The target here is a four-helix bundle protein from Larkinella, and the sequence we worked with may be only one domain of it.

Target sequence: MRVLKVTKYSPILHELRASWGVLQAGKYLLSESMQNRTPSEDLFAYQSAVAEIGRIERKLEILYDEIQAVELLHQAAILTGNYEDMSSRKRSGDNSPLN

The starting binder is a minibinder of 78 residues, and it contacts the target through its first and third helices.

Starting binder sequence: MIEEKRRFFRALDAFIDDLPEVDAEAARRAFDAIGEEFAPVLLPRGSPEEVERFRREFRAFGEALIAAVEAKRELRRQ

In silico complex, binder last:
Amino acid sequence: MRVLKVTKYSPILHELRASWGVLQAGKYLLSESMQNRTPSEDLFAYQSAVAEIGRIERKLEILYDEIQAVELLHQAAILTGNYEDMSSRKRSGDNSPLN
Amino acid sequence: MIEEKRRFFRALDAFIDDLPEVDAEAARRAFDAIGEEFAPVLLPRGSPEEVERFRREFRAFGEALIAAVEAKRELRRQ
Repeated sequence: MRVLKVTKYSPILHELRASWGVLQAGKYLLSESMQNRTPSEDLFAYQSAVAEIGRIERKLEILYDEIQAVELLHQAAILTGNYEDMSSRKRSGDNSPLN
Repeated sequence: MIEEKRRFFRALDAFIDDLPEVDAEAARRAFDAIGEEFAPVLLPRGSPEEVERFRREFRAFGEALIAAVEAKRELRRQ
């Protein structure tokens, strides 16, 4: 069962993944500044900025992994019977044998 | 230039470290303040449309971070 492919309950992961692109854009702009126009005396500032972005990325990766774990727990809870959307939509032919 | 971008990422990194210590409303205001301070730094010649797009995307990023930390906090209570 590939429950993860059909989940509709993780807007947090969607937004966090979209926000990953913001950090990639920031890395690109910083690298472009260094390659095209930045004097060599700014090397320390560049290296410090890259290190800072790296720390942020690691924190986001950890957060993403933890939210993904929470999403899996929520999916398991939904499968065990707490399915409020189902009661409001009166769907037939899915879990009817058990209900 | 690079120093200003460095200061932005440092402020963002510090915000993320402090996020578990503040409530969501306070976090939202602190995050918006970062966006307001650094929008002219990041977009010095940005059109009104580009600045508004930045604010919207940055706010969405902050909301995602706040929601993620809140979810992690709930997980730890179990």

Everything that follows, structures and outcomes alike, was computed from modelled interfaces; nothing was measured at the bench.

The target's site is almost entirely helical. Its middle is greasy, with residues such as L16, L30, I53, I56, L60 and L63. Charged residues sit among them: E15, E52 and E66 are acidic, while K8, R55 and K59 are basic. A binder therefore has to bury oil against oil and also meet those charges with the right partners. Each round below was built on the running best at that moment.

We began near the end of the binder's third helix with a single substitution, L75I. In the event of L75I, affinity for the target was predicted to increase, so it became the new running best. The old L75 packed against the target's V70 alone. I75 packed against Y9, I67 and V70. Leucine and isoleucine are equally greasy and equal in size, so the likely gain was in shape, with the branched side chain fitting this patch better.

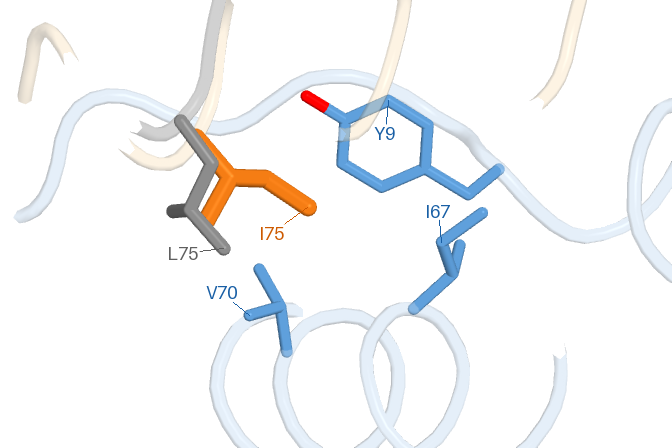
Close-up of L75I, with the old side chain in gray, the new one in orange and the target's Y9, I67 and V70 in blue. The close-ups each come from a single predicted structure, whose polar contacts are dashed; some don't hold up in repeat predictions, and the text doesn't count them.

The next round went to the middle of the first helix, with F9L. Computationally, the binder carrying F9L bound comparably to the running best, which therefore stayed as it was. F9 had packed on the target's G26, L30, I53 and I56. L9 kept the two isoleucines, gave up G26 and L30, and picked up A49 and E52. Our inference is that one greasy side chain stood in for another, with losses and gains roughly cancelling.

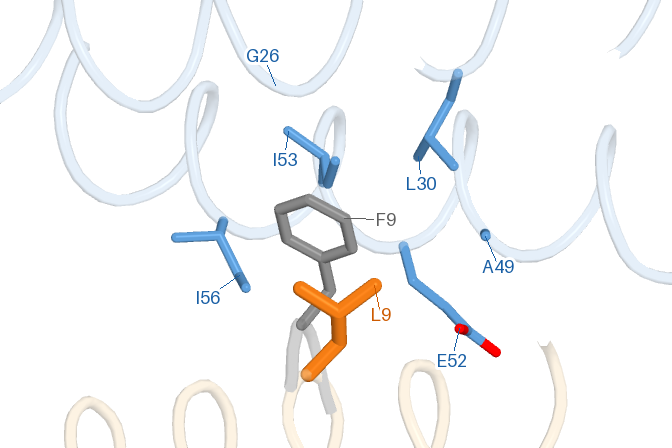
Close-up of F9L beside the target's G26, L30, A49, E52, I53 and I56.

Then came four substitutions at once: R10N, D13Q and D17E on the first helix, and A68F on the third. The combined variant was predicted to bind the target far less avidly than the running best, and it was dropped. Before the change, R10 paired with the target's E52, D13 with R55 and K59, and D17 with K59, while A68 packed on L63. The model could not settle on a placement for the variant, so there are no new contacts to compare. R10N and D13Q both removed charges that had partners, which may have hurt, but the round can't divide the blame among the four.

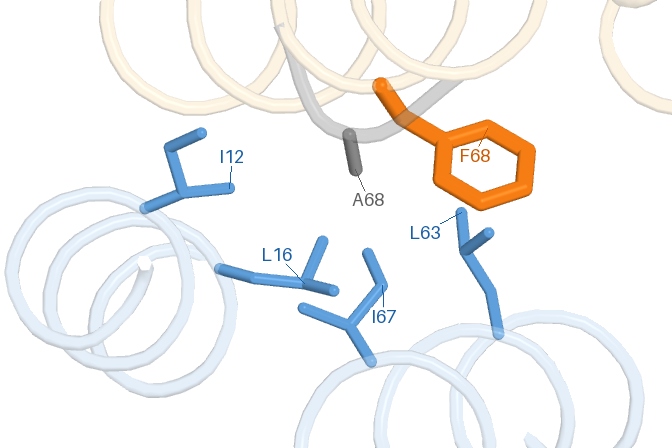
Close-up of A68F, laid onto the earlier design's pose, near the target's I12, L16, L63 and I67.

The following round returned to that alanine alone, with A68Q. The variant showed sharply reduced predicted binding to the target, and the running best stood. A68 is a small residue packed on the target's L63. With Q68 the model again gave no dependable placement. Since this was a lone substitution, the predicted loss belongs to it. Glutamine is both larger and more polar than alanine, and a tight, greasy spot would probably tolerate neither property well.

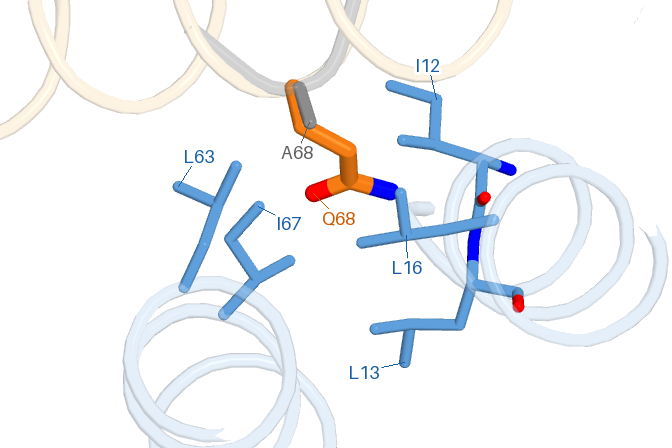
Close-up of A68Q, laid onto the earlier design's pose, near the target's I12, L13, L16, L63 and I67.

Next we had a pair, I2R at the start of the first helix and F61Y on the third. Against the target, I2R/F61Y made for a much worse binder by prediction, and it was not kept. I2 had been packing on the target's S33, M34, A45 and Y46, and F61 on S19, V22 and L60. Neither new side chain was placed with confidence. Putting a charged arginine where a greasy side chain had been buried is a plausible cause, though the added hydroxyl of Y61 can't be cleared.

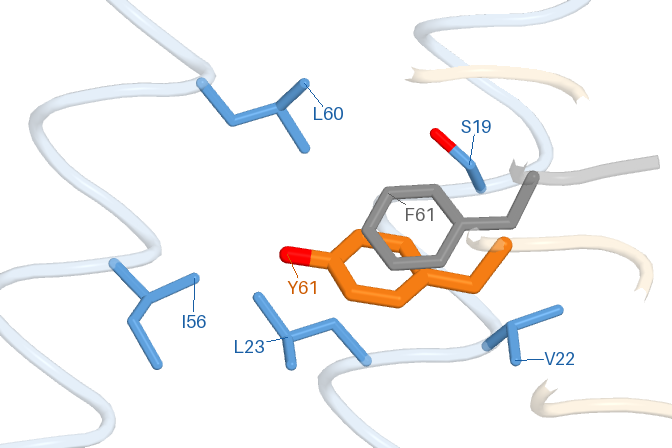
Close-up of F61Y near the target's S19, V22, L23, I56 and L60.

After that came another single substitution on the third helix, A64F. It was predicted to render the binder less potent than the running best, and the alanine stayed. A64 had packed on the target's E15 and L16. F64 still reached E15, and it touched S19, but it lost L16. The likely trouble is bulk: a large ring took the place of a very small side chain and gave up a greasy neighbor in the process.

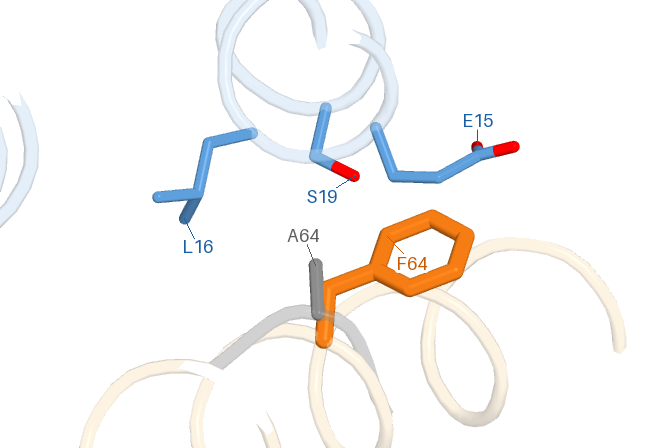
Close-up of A64F beside the target's E15, L16 and S19.

The next round paired two third-helix substitutions, F61V and L65I. In the event of F61V/L65I, affinity for the target was predicted to decrease, so neither was carried forward. V61 held on to the target's S19 and V22 but lost L60, which F61 had also covered. I65 packed on L60 just as L65 had, and I16 of the binder picked up L60 as well. Valine's shorter reach may explain the drop, but the two changes were never separated.

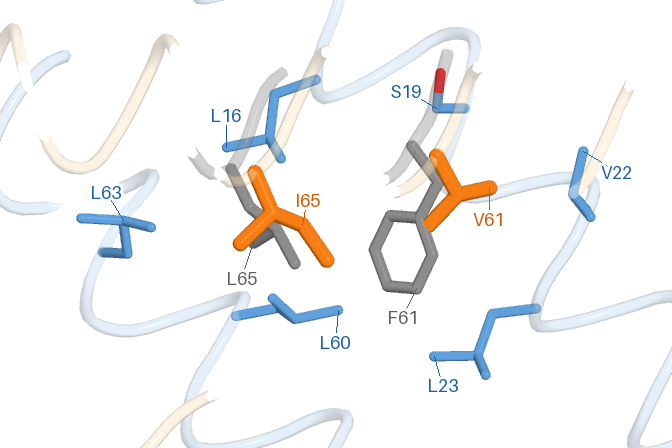
Close-up of F61V and L65I near the target's L16, S19, V22, L23, L60 and L63.

Then we had K5F on the first helix with A67R on the third. Computationally, the binder carrying K5F/A67R bound favorably compared with the running best, and it took over that place. K5 had packed on the target's L30, and F5 packed on both L29 and L30. A67 had only grazed I12, whereas R67 formed a salt bridge with E15. There was a cost, since the binder's R6 and R10 lost their salt bridges to E52. Greasy packing at one site and opposite charges at the other both make sense as reasons, but we can't say which mattered more.

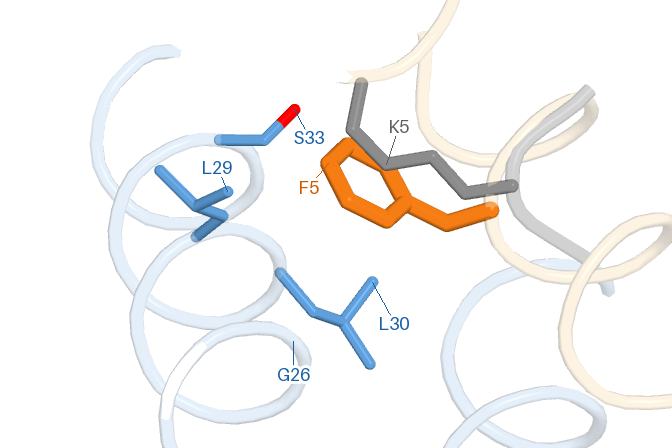
Close-up of K5F beside the target's G26, L29, L30 and S33.

With F5 and R67 in place, the next round tried D17Y on the first helix and A68I on the third. This variant was predicted to bind the target far less avidly than the running best, so it was set aside. D17 had made a salt bridge with the target's K59, which tyrosine, being uncharged, cannot do. A68 had packed on L63, and isoleucine is a good deal larger. The new pose was not trustworthy, so either change, or both, could be responsible.

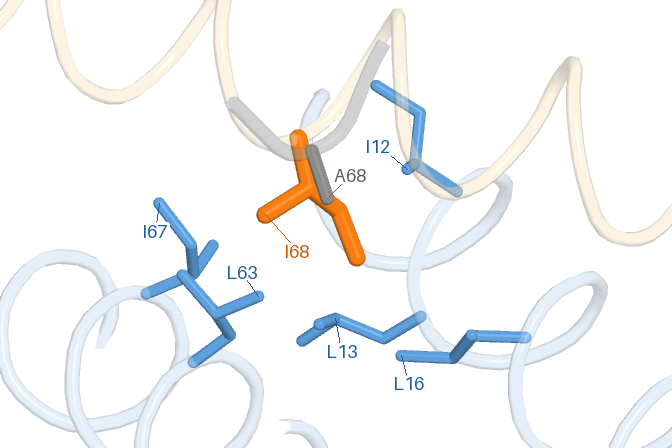
Close-up of A68I near the target's I12, L13, L16, L63 and I67.

The next pair was M1W at the very front of the binder and A60Q at the start of the third helix's contact region. M1W/A60Q showed much reduced predicted binding to the target, and the running best was unchanged. The contacts don't account for this. M1 had only brushed the target's R37, while W1 packed on S33. Q60 skimmed S19 just as A60 had. I2 lost its packing on L30, but R10 regained its salt bridge with E52. The size of the predicted drop remains unexplained.

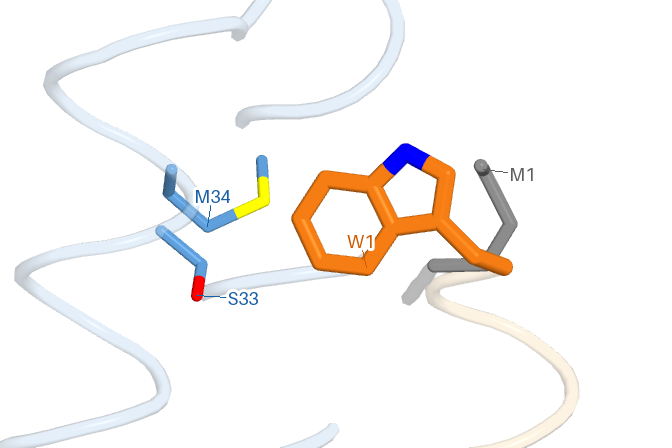
Close-up of M1W, with the old binder laid onto the new pose, near the target's S33 and M34.

We then moved to the binder's tail with E74K and Q78I. Against the target, E74K/Q78I made for a worse binder by prediction, and both were left behind. E74 had lightly touched the target's Y9, and Q78 had lightly touched K5 and H74. Neither new side chain held a lasting contact. Elsewhere, I16 picked up I56 and L65 picked up L60. Losing a few faint touches at the edge is at best a partial explanation.

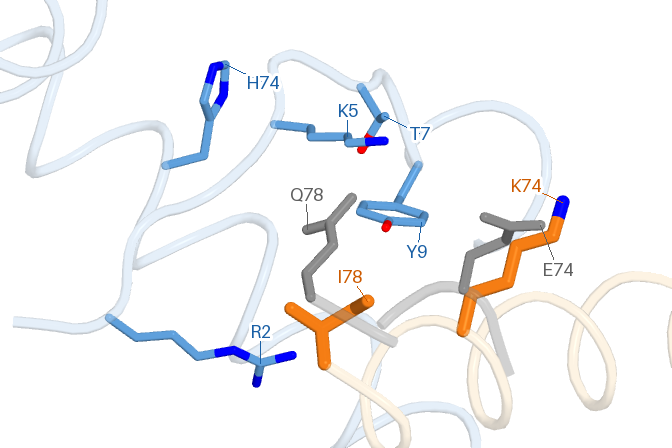
Close-up of E74K and Q78I near the target's R2, K5, T7, Y9 and H74.

The following round combined I2E on the first helix with A68L on the third. I2E/A68L was predicted to render the binder far less potent at binding the target than the running best, and it was discarded. I2 had been well buried, packing on the target's L30, S33, M34, D42, A45 and Y46. Glutamate would bring a negative charge into that patch, close to D42, which is negative too. A68L again enlarged the small residue facing L63. No reliable pose emerged, and the two effects can't be pulled apart.

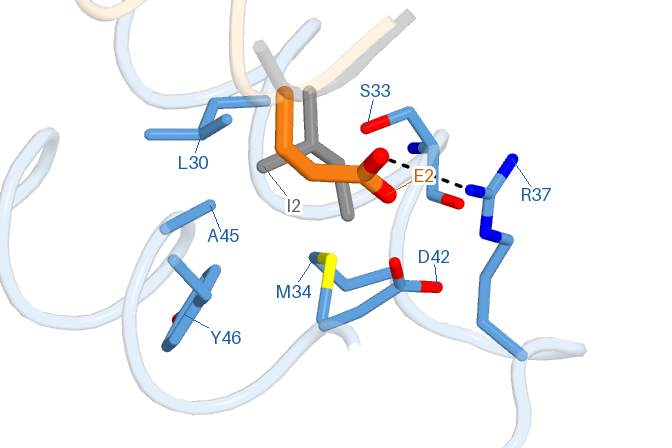
Close-up of I2E near the target's L30, S33, M34, R37, D42, A45 and Y46.

Next came four third-helix substitutions together: A60K, F61W, A71S and R77F. In the event of A60K/F61W/A71S/R77F, affinity for the target was predicted to decrease, so the set was not adopted. W61 gained a hydrogen bond to the target's S19 and kept S19 and V22 in its packing, but it lost L23 and L60. K60 lost the slight touch on S19 that A60 had made. S71 still packed on Y9, and position 77 made no steady contact before or after. The lost greasy packing around W61 may have outweighed its new hydrogen bond, though four changes moved together.

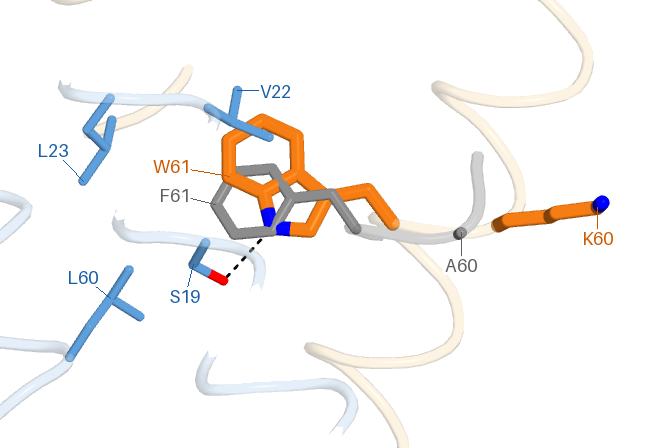
Close-up of F61W and A60K near the target's S19, V22, L23 and L60.

The next round had I16L on the first helix and V22L in a loop of the binder. Computationally, the binder carrying I16L/V22L bound favorably compared with the running best, and it became the new one. I16 had packed on the target's K59, while L16 packed on I56, K59 and L60. Position 22 of the binder touched nothing on the target in either version. The wider greasy contact at L16 is the likelier reason, although V22L was never tested by itself.

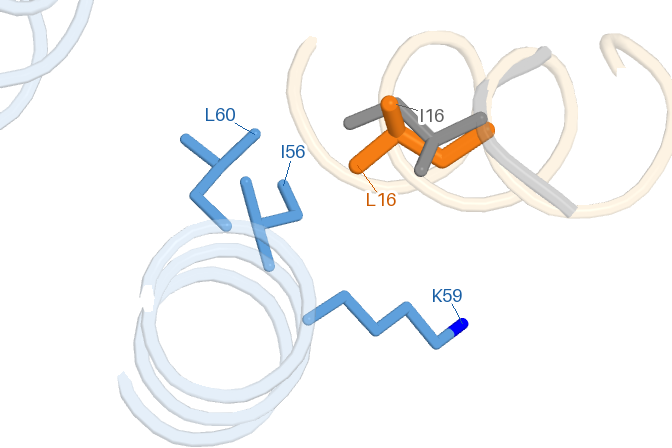
Close-up of I16L beside the target's I56, K59 and L60.

Four substitutions followed: I2V and E3L on the first helix, F54L and K72R on the third. I2V/E3L/F54L/K72R was predicted to bind the target more avidly than the running best, and all four were carried forward. The contacts explain this only in part. V2 packed on the target's M34, A45 and Y46, fewer residues than I2 had reached. L3 still just grazed A45, and L54 lost a faint touch on V22. R72 kept its packing on L63 and E66 but not the salt bridge with E66. On the other side, R10 gained a hydrogen bond to S48, L12 packed on I56 again, and V69 packed on L63. Those shifts may have paid for the losses.

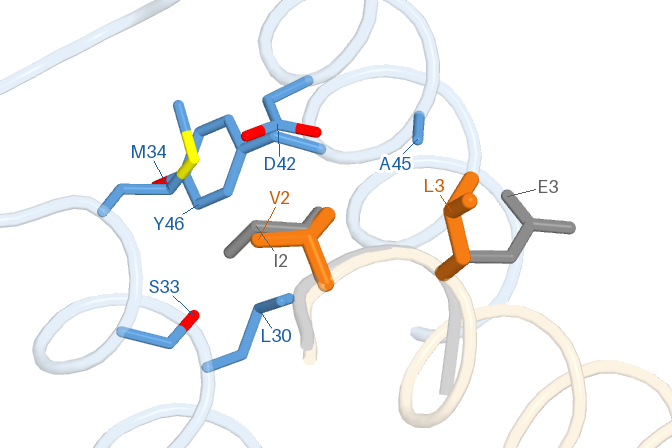
Close-up of I2V and E3L near the target's L30, S33, M34, D42, A45 and Y46.

We then took four first-helix positions together: V2R, F5Y, L12A and L16A. V2R/F5Y/L12A/L16A showed drastically reduced predicted binding to the target, and none of it was kept. The residues being replaced had packed on M34, A45 and Y46 (V2), on L29, L30 and S33 (F5), on I56 (L12), and on I56, K59 and L60 (L16). The model found no convincing pose for the variant. The plain inference is that too much greasy surface went at once, with a charge put in at one end and two leucines cut down to alanine.

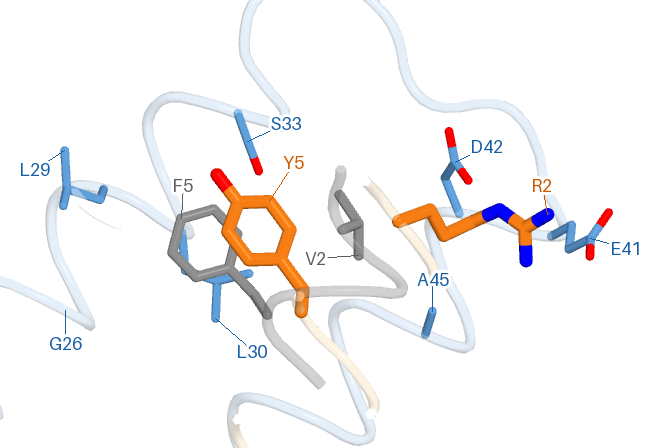
Close-up of V2R and F5Y, laid onto the earlier design's pose, near the target's G26, L29, L30, S33, E41, D42 and A45.

So the overall best was the design that came out of the I2V/E3L/F54L/K72R round. It also carries L75I, K5F/A67R and I16L/V22L, and it was predicted to bind far better than the starting binder.

Final binder sequence: MVLEFRRFFRALDAFLDDLPELDAEAARRAFDAIGEEFAPVLLPRGSPEEVERLRREFRAFGEALIRAVEARREIRRQ

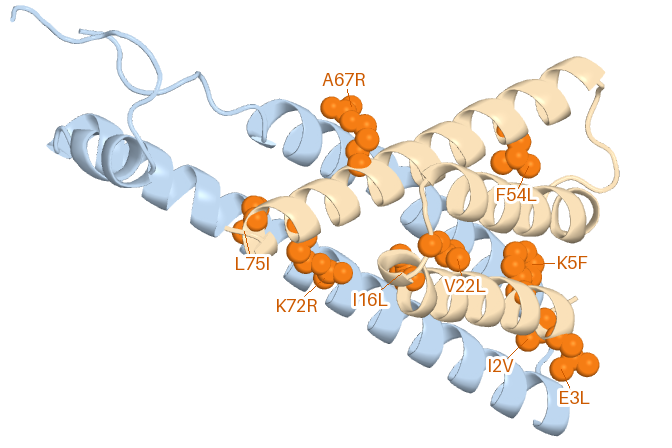
The whole final complex, with the target in pale blue, the binder in pale orange, and the side chains that differ from the start as orange spheres.

What, then, does this target want from a binder? The predictions favor a greasy stripe along the first helix. Position 2 should be a modest aliphatic residue: isoleucine and valine both served, while every variant with a charge there fared far worse, always alongside other changes. Position 5 favors phenylalanine against L29 and L30. Position 9 accepts phenylalanine or leucine. Leucines at 12 and 16 suit I56 and its neighbors.

On the third helix, the predictions favor phenylalanine at 61, since tyrosine, valine and tryptophan all came in sets that did worse, and isoleucine at 75. Positions 64 and 68 want to stay small. A64F was worse alone, A68Q was far worse alone, and phenylalanine, isoleucine and leucine at 68 each appeared only in combinations that also did far worse.

Around the grease, charges should answer charges: D13 for R55 and K59, D17 for K59, R67 for E15, and R76 for E66. R10 is worth keeping beside E52 and S48. The support for these is softer, because no charged position was ever tested by itself.

What the predictions advise against is charge in the greasy stripe, bulk where the helices sit close, and trimming several buried side chains at once.